# Substitutions in a minibinder against a HAD family hydrolase

The target was a HAD family hydrolase from the Terrabacteria group.

Target sequence: MILVSFDIDGTLEVGDPPGPVTFAMVHRARELGYVIGSASDRTRRDQQQLWDKNNITVDFVSHKHHLHEIRAKFDCERYHHIGDTIVDELYAKRAGFEFTLVDHLPAMGAPGWIL

Starting binder: QLSRRFRRESEEEFRELRKLFRKLERIFREAKRNGDDIDEQSAANELKEKLKEFGDEDFKEMAEVIVEDFLEALEAYLQ

Modelled complex:
């Protein structure tokens, strides 16, 4: 079981600023059976409203400085955070998450990539 | 109601803080890539001035923690 956490601003295509992670990639993660959600500096309510507006069911909404709580809540083999800043990387590392910077986002289906 | 107004103003202040984080990170990534001098103290001072704009004490304390984490991430990135 793999868990994927998405930052929103600078990461998702609907973020402000928009990022390179498309909803096709988010749907792919769900199709693969991953535990998915967001970890952002936005309020949990704003994050949930964003997912609801786009008809996407997620397993969690959180803050990026609370990724350690998400790791504790879900029993997974791998935990991956996708984000656009060095702060995303700091919080992922502190929580024991793998991290991908969107500037180096692999193509969907690339060998070894989780999506 | 007054508490709702402070919450809305604080959310706007957090949005501006996030924009400043992204701006500073871009500047430092570019400087590191080019081998230019990097002025971490000036970035810290700018962030401290931005924190003074927060009116709500609880939101300001949260913003202070996030600013310190950002500065730590910058130091780690720059080594």

All structures and outcomes were computed, and none was measured in an experiment.

## Helix 3 and the far end of helix 1

Step 1 put D69→I and A73→R into helix 3 of the binder, and predicted binding went down against the starting design, the running best at that point. The pair removed an acid and added a long basic side chain a turn away. Neither design had a reliable placement on the target, so contacts could not explain the drop.

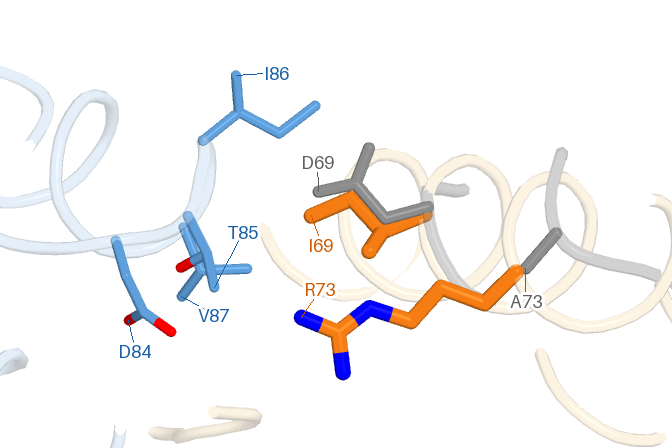
D69→I and A73→R by target D84, T85, I86 and V87, with the old binder laid onto the new pose, old side chains in gray, new ones in orange and target residues in blue. Dashes in these pictures mark polar contacts in a single prediction; a bond that most other predictions lack is treated as absent in the text.

In step 2, introducing R26→K in helix 1 with V65→T and Y77→H in helix 3 produced essentially no net change in predicted binding. Each substitution kept something of the original, whether charge, branching or an aromatic ring. The binder still had no dependable pose, so this said little about what the positions tolerate in an interface.

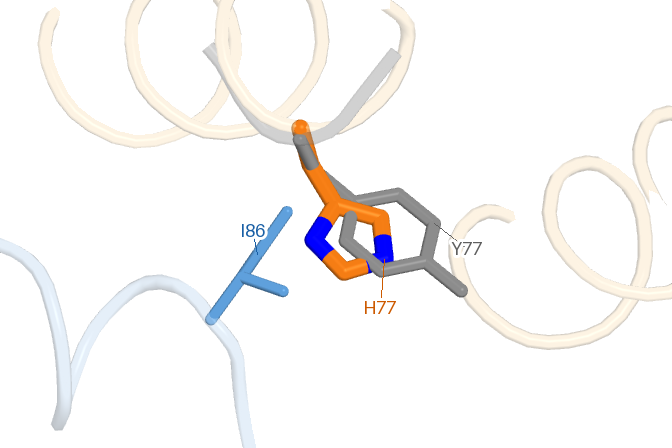
Y77→H beside target I86.

Step 3 swapped in R29→W on helix 1 and F70→E on helix 3, and the binder was predicted to end up weaker. One site gained a large aromatic ring while the other traded its ring for a charge. With the docking uncertain, neither could be singled out.

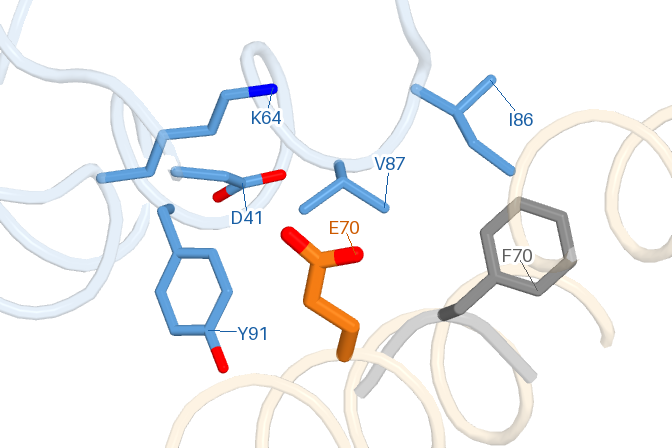
F70→E with target D41, K64, I86, V87 and Y91.

With I66→G and A73→I in helix 3, the step 4 binder likely ranked below the running best. Glycine removes a hydrophobic side chain and tends to loosen a helix, while isoleucine adds bulk. Either could have mattered, and there were no trustworthy contacts to consult.

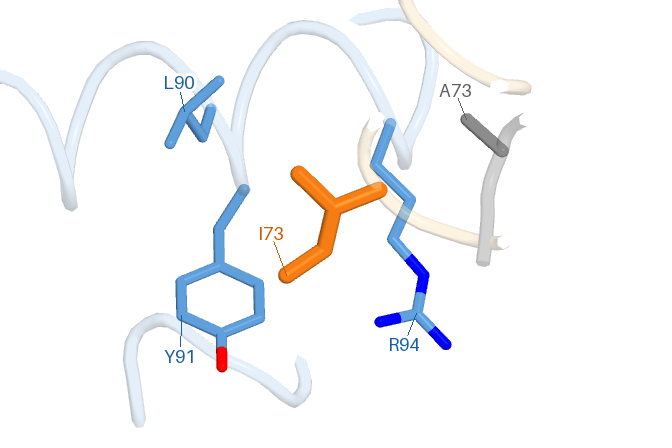
A73→I near target L90, Y91 and R94, with the old binder laid onto the new pose.

In step 5, with F70→N alone in place, the target was predicted to be engaged worse than by the running best. The pose remained unresolved. Both polar replacements of binder F70 had now appeared in poorer designs, suggesting that its hydrophobic ring was useful, perhaps to the binder's own fold.

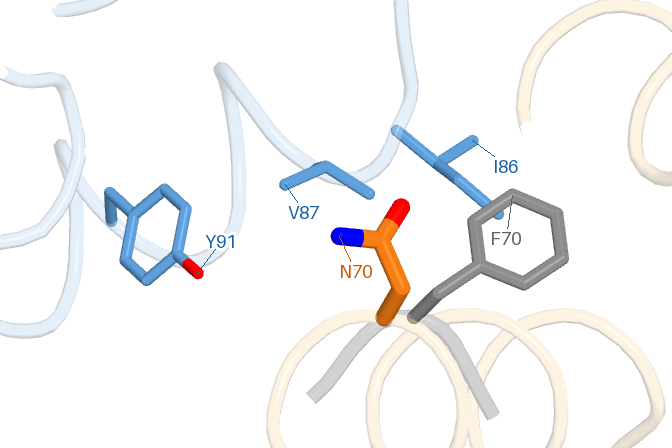
F70→N with target I86, V87 and Y91.

Step 6 made D69→E, E72→D and L74→M on helix 3, and computed binding fell relative to the running best. These substitutions altered side-chain length and shape while preserving the charges. No credible interface emerged to account for the result, and the starting design was kept.

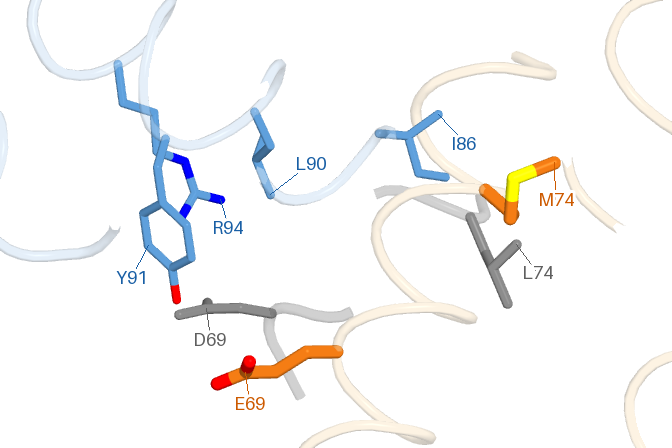
D69→E and L74→M near target I86, L90, Y91 and R94.

## The surfaces at target D41, R42 and H65

In step 7, introducing R18→L in helix 1 and D69→F in helix 3 produced a predicted gain in binding. A well-defined pose now appeared. Binder L18 lay against target D41 and R42, while binder F69 rested on target H65 and Y91, with a hydrogen bond to Y91 involving the backbone.

Both sites had exchanged a charge for a hydrophobic side chain. Leucine can cover the nonpolar parts of charged residues, and phenylalanine can pack against other rings, which plausibly helped seat the helices. This design became the running best.

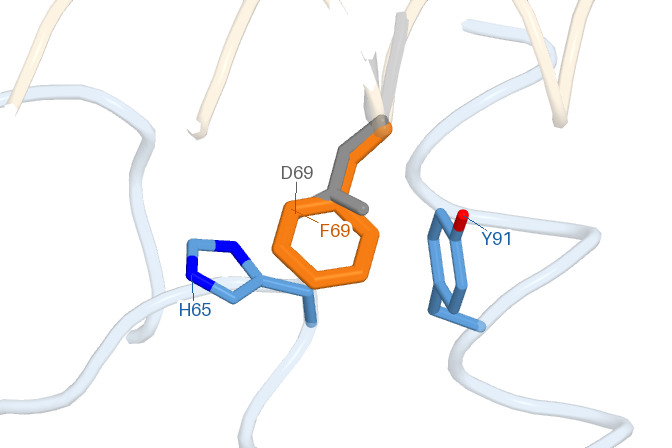
D69→F against target H65 and Y91, with the old binder laid onto the new pose.

Step 8 swapped in the reversion L18→R, which left a weaker binder by prediction. The leucine's packing on target D41 and R42 gave way to an uncertain pose. Binder F69 was therefore not enough to define the interface, and L18 appeared to be a necessary part of the previous gain.

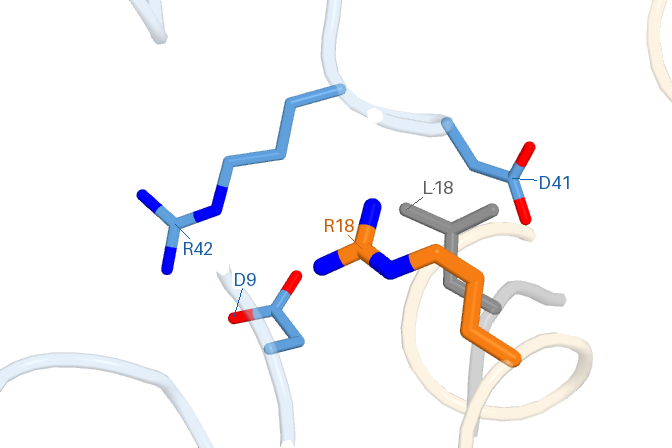
L18→R near target D9, D41 and R42.

With I66→L in helix 3, the step 9 design ranked far above the running best in predicted binding. The isoleucine had only grazed target H65, whereas the leucine packed against target D41, which binder L18 also touched. The two side chains are the same size, but leucine branches farther from the backbone and sits more comfortably in a helix. Shape was thus the likely cause, and L66 was carried forward.

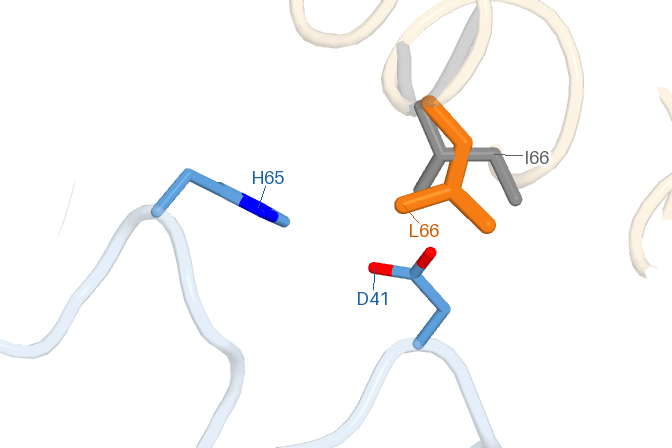
I66→L between target D41 and H65.

In step 10, with F14→Y and L18→R in helix 1, modelled engagement of the target was poorer than for the running best. Binder F14 had only brushed target D41 and T43, and the tyrosine made a hydrogen bond to the D41 backbone. Binder R18 still packed on D41 and formed a salt bridge with target D9, but it set its positive charge close to target R42, where leucine had simply packed. Binder E11 also came near the like-charged target D46. Repulsion may have outweighed the new polar bonds.

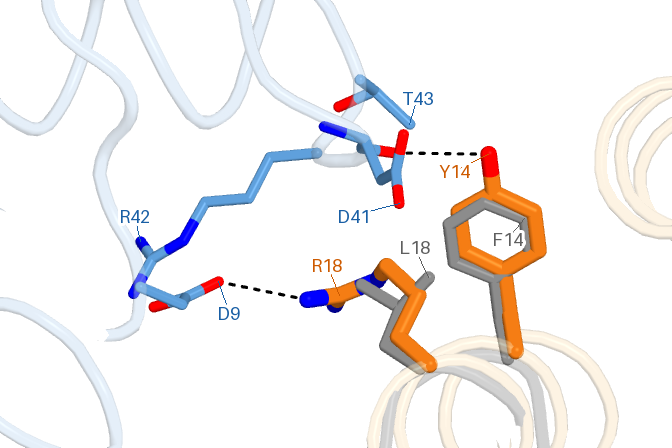
L18→R and F14→Y with target D9, D41, R42 and T43.

Step 11 made L18→R by itself on the same binder, and predicted binding dropped steeply. The arginine again paired with target D9, but the packing on target D41 and R42 was gone, and binder R7 approached the positive target R45. The salt bridge was apparently a poor exchange for the leucine's fit. The milder loss in step 10 hinted that Y14 had offset some of the damage.

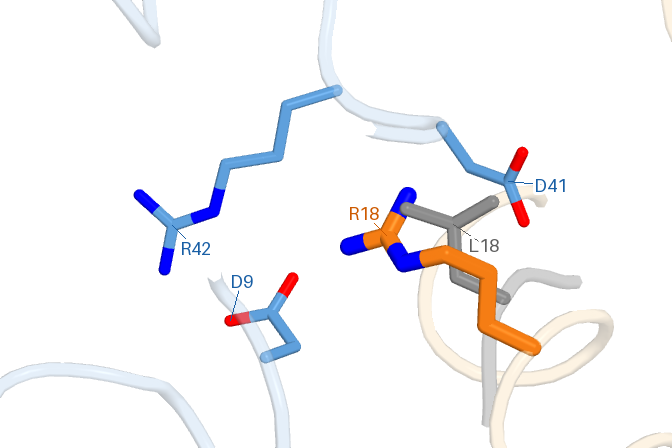
L18→R among target D9, D41 and R42.

## The patch from target T85 to R94 and its neighbors

In step 12, introducing M62→L and A73→P into helix 3 produced a large predicted loss in binding. Binder M62 had packed on target T43, and binder A73 on target V87 and L90, but the variant could not be placed with confidence. Proline lacks the backbone NH that a helix needs for hydrogen bonding, making it the natural suspect, although the two substitutions were not separated.

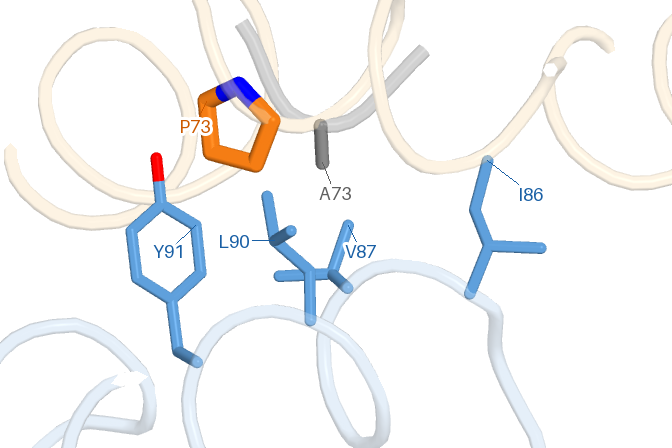
A73→P near target I86, V87, L90 and Y91, with the variant laid onto the earlier design's pose.

Step 13 swapped in L18→Y and E25→R on helix 1 and F69→M on helix 3, and the binder was expected to be much weaker. No reliable pose survived. Binder E25 had packed on target T85 and I86 and hydrogen-bonded to the I86 backbone, an arrangement that a charge reversal could upset. The packing of binder L18 on target D41 and R42, and of binder F69 on target H65 and Y91, had been altered too, so the cause could not be assigned.

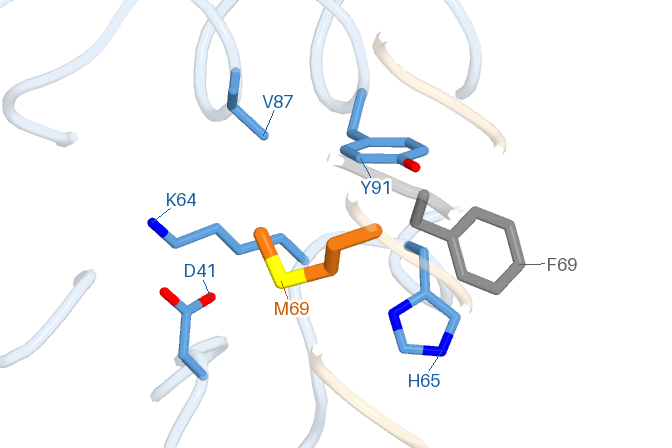
F69→M with target D41, K64, H65, V87 and Y91.

With R29→E in helix 1 and F69→V and L74→I in helix 3, the step 14 design ranked far above the running best as a predicted binder. Binder V69 kept the phenylalanine's partners, target H65 and Y91, and binder I74 packed on target I86 as the leucine had. Binder E29 made only slight contact with I86, on which the arginine had packed.

Elsewhere, binder F14 settled onto target T43, and binder R22 was no longer close to the like-charged target K64. The smaller residue at 69 may have let the helices sit better, but no substitution was isolated and the contacts only partly explained so large a change. All three were carried forward.

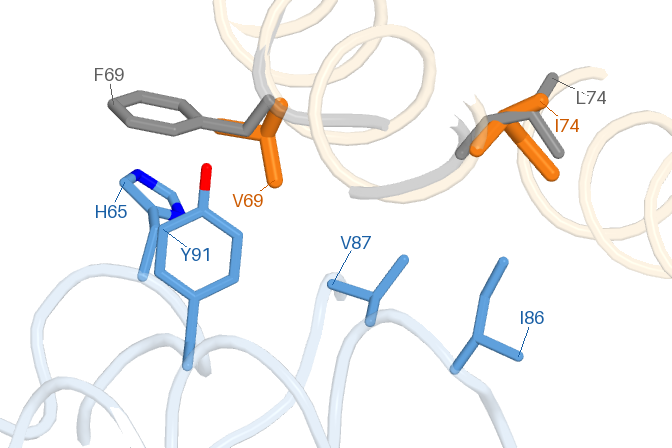
F69→V and L74→I with target H65, I86, V87 and Y91.

In step 15, with V69→T in helix 3, the target was predicted to be held less well than by the running best. Threonine has nearly valine's shape, with a hydroxyl replacing a methyl. It still packed on target H65 and Y91 and added a hydrogen bond to Y91 involving the backbone. Binder A73 lost target I86 and gained L90, and binder R15 was no longer close to target R42. The loss despite these similar contacts suggested a cost for tucking a polar group against the rings.

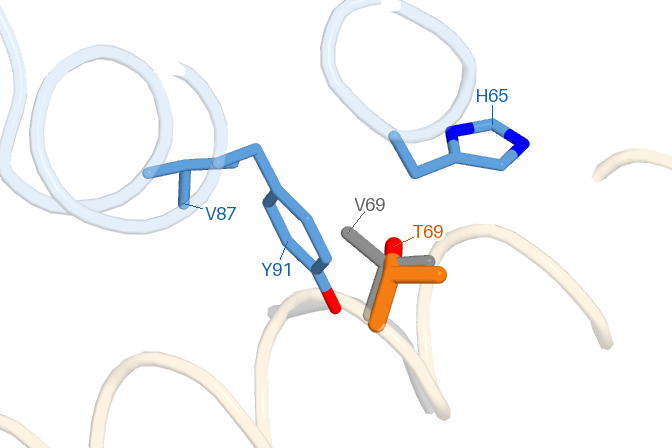
V69→T against target H65, V87 and Y91.

## Target D41 and the contacts along both helices

Step 16 made L66→D on helix 3, and computed binding went far down against the running best. The leucine had packed on target D41, and the variant had no dependable pose. Aspartate would remove that hydrophobic contact and bring one acid toward another. Together with step 9, this pointed to a site sensitive to both shape and polarity.

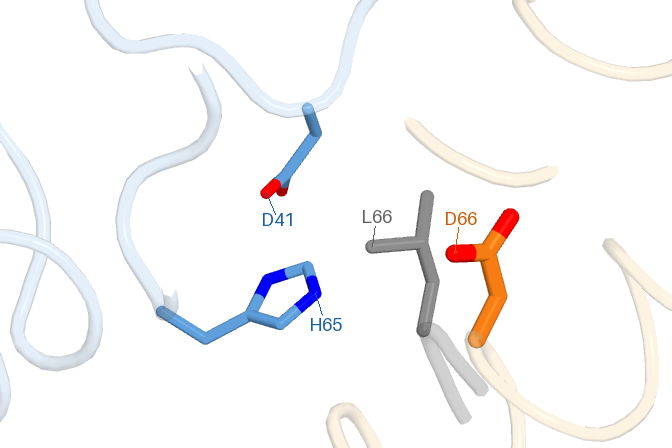
L66→D by target D41 and H65, with the variant laid onto the earlier design's pose.

In step 17, introducing L18→R and E25→V in helix 1 with Y77→H in helix 3 produced a large loss in predicted binding. Binder R18 kept the packing on target D41 and R42 and bridged to target D9, but its charge sat close to R42. Binder V25 added target V87 to its packing on T85 and I86 while giving up the hydrogen bond to the I86 backbone. Binder H77 touched I86, as the tyrosine had.

Binder F21 gained packing on target D41 and V87, and binder R26 bonded to the backbone of target D84. However, binder R15 left target R42 and lost its salt bridge with target D46, and binder A73 left I86. The added contacts evidently did not make up for what was disturbed.

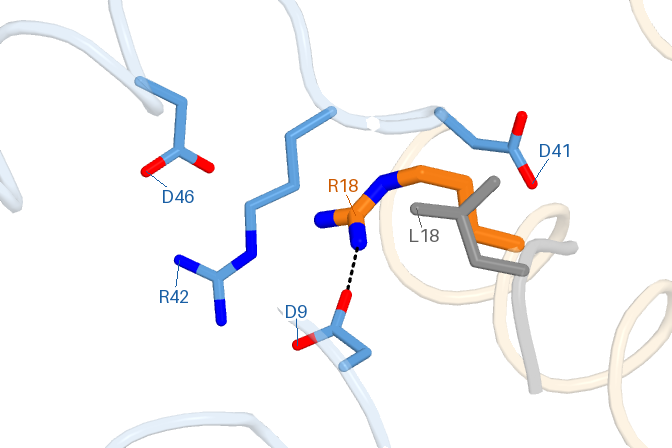
L18→R with target D9, D41, R42 and D46.

Step 18 swapped in only L18→R and E25→V, and the binder was predicted to be weaker than the running best. Both residues made the same contacts as in step 17, and binder R15 and A73 suffered the same losses, while binder R26 now also formed a salt bridge with target D84. The drop was smaller with binder Y77 retained, suggesting that tyrosine covered target I86 better than the smaller, more polar histidine.

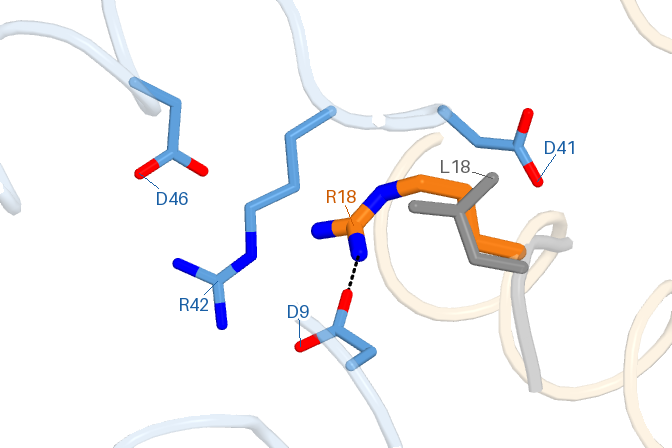
L18→R beside target D9, D41, R42 and D46.

With L18→R in helix 1 and F59→Q and E72→T in helix 3, the step 19 binder likely ranked far below the running best. Its pose became uncertain. Binder F59 had only skimmed target T43, but binder E72 had hydrogen-bonded to target Y91 and formed a salt bridge with target R94, which a short, neutral threonine cannot replace. Since L18→R had been harmful alone, the cost of the other two remained unknown.

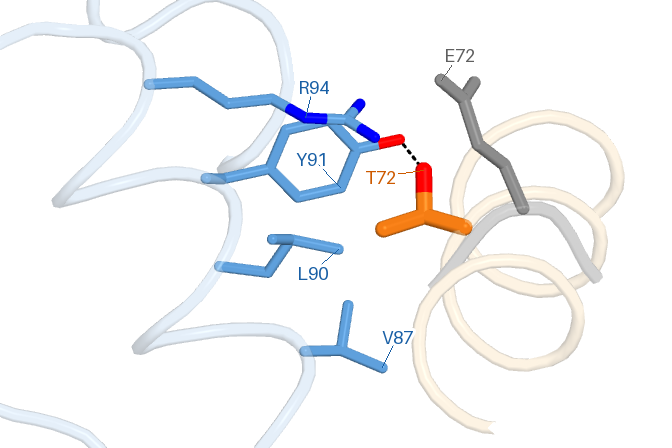
E72→T near target V87, L90, Y91 and R94.

## The whole interface

The overall best was the step 14 design, carrying R18→L, R29→E, I66→L, D69→V and L74→I. It had a confidently modelled interface and was predicted to bind far better than the start.

Final binder: QLSRRFRRESEEEFRELLKLFRKLERIFEEAKRNGDDIDEQSAANELKEKLKEFGDEDFKEMAEVLVEVFLEAIEAYLQ

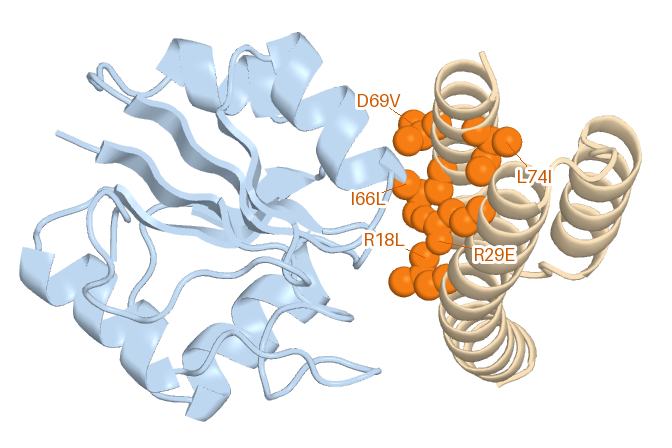
The final complex, with the target in pale blue, the binder in pale orange and side chains that differ from the start as orange spheres.

The predictions favored modestly sized hydrophobic side chains at the center of the interface, even opposite charged target residues. The clearest cases were binder L18 on target D41 and R42, and binder L66 on D41, where leucine did much better than isoleucine. At binder position 69, facing target H65 and Y91, nonpolar valine was preferred to threonine.

Further packing came from binder F14 and M62 on target T43, and binder V65 on target H65. Binder A73, I74, A76 and Y77 covered the hydrophobic patch of target I86, V87 and L90. Polar links ran from binder R15 to target D46, binder R22 to target D84 and the D9 backbone, binder E25 to the target I86 backbone, and binder E72 to target Y91 and R94. None of these residues was changed alone, so their individual worth was less certain.

The predictions disfavored arginine at binder position 18, even when it gained a salt bridge, as well as aspartate at 66 and threonine at 69. With less certainty, they argued against proline at 73, histidine at 77 and polar replacements of binder F70. On this target, they favored keeping well-fitted hydrophobic packing over trading it for an extra polar bond.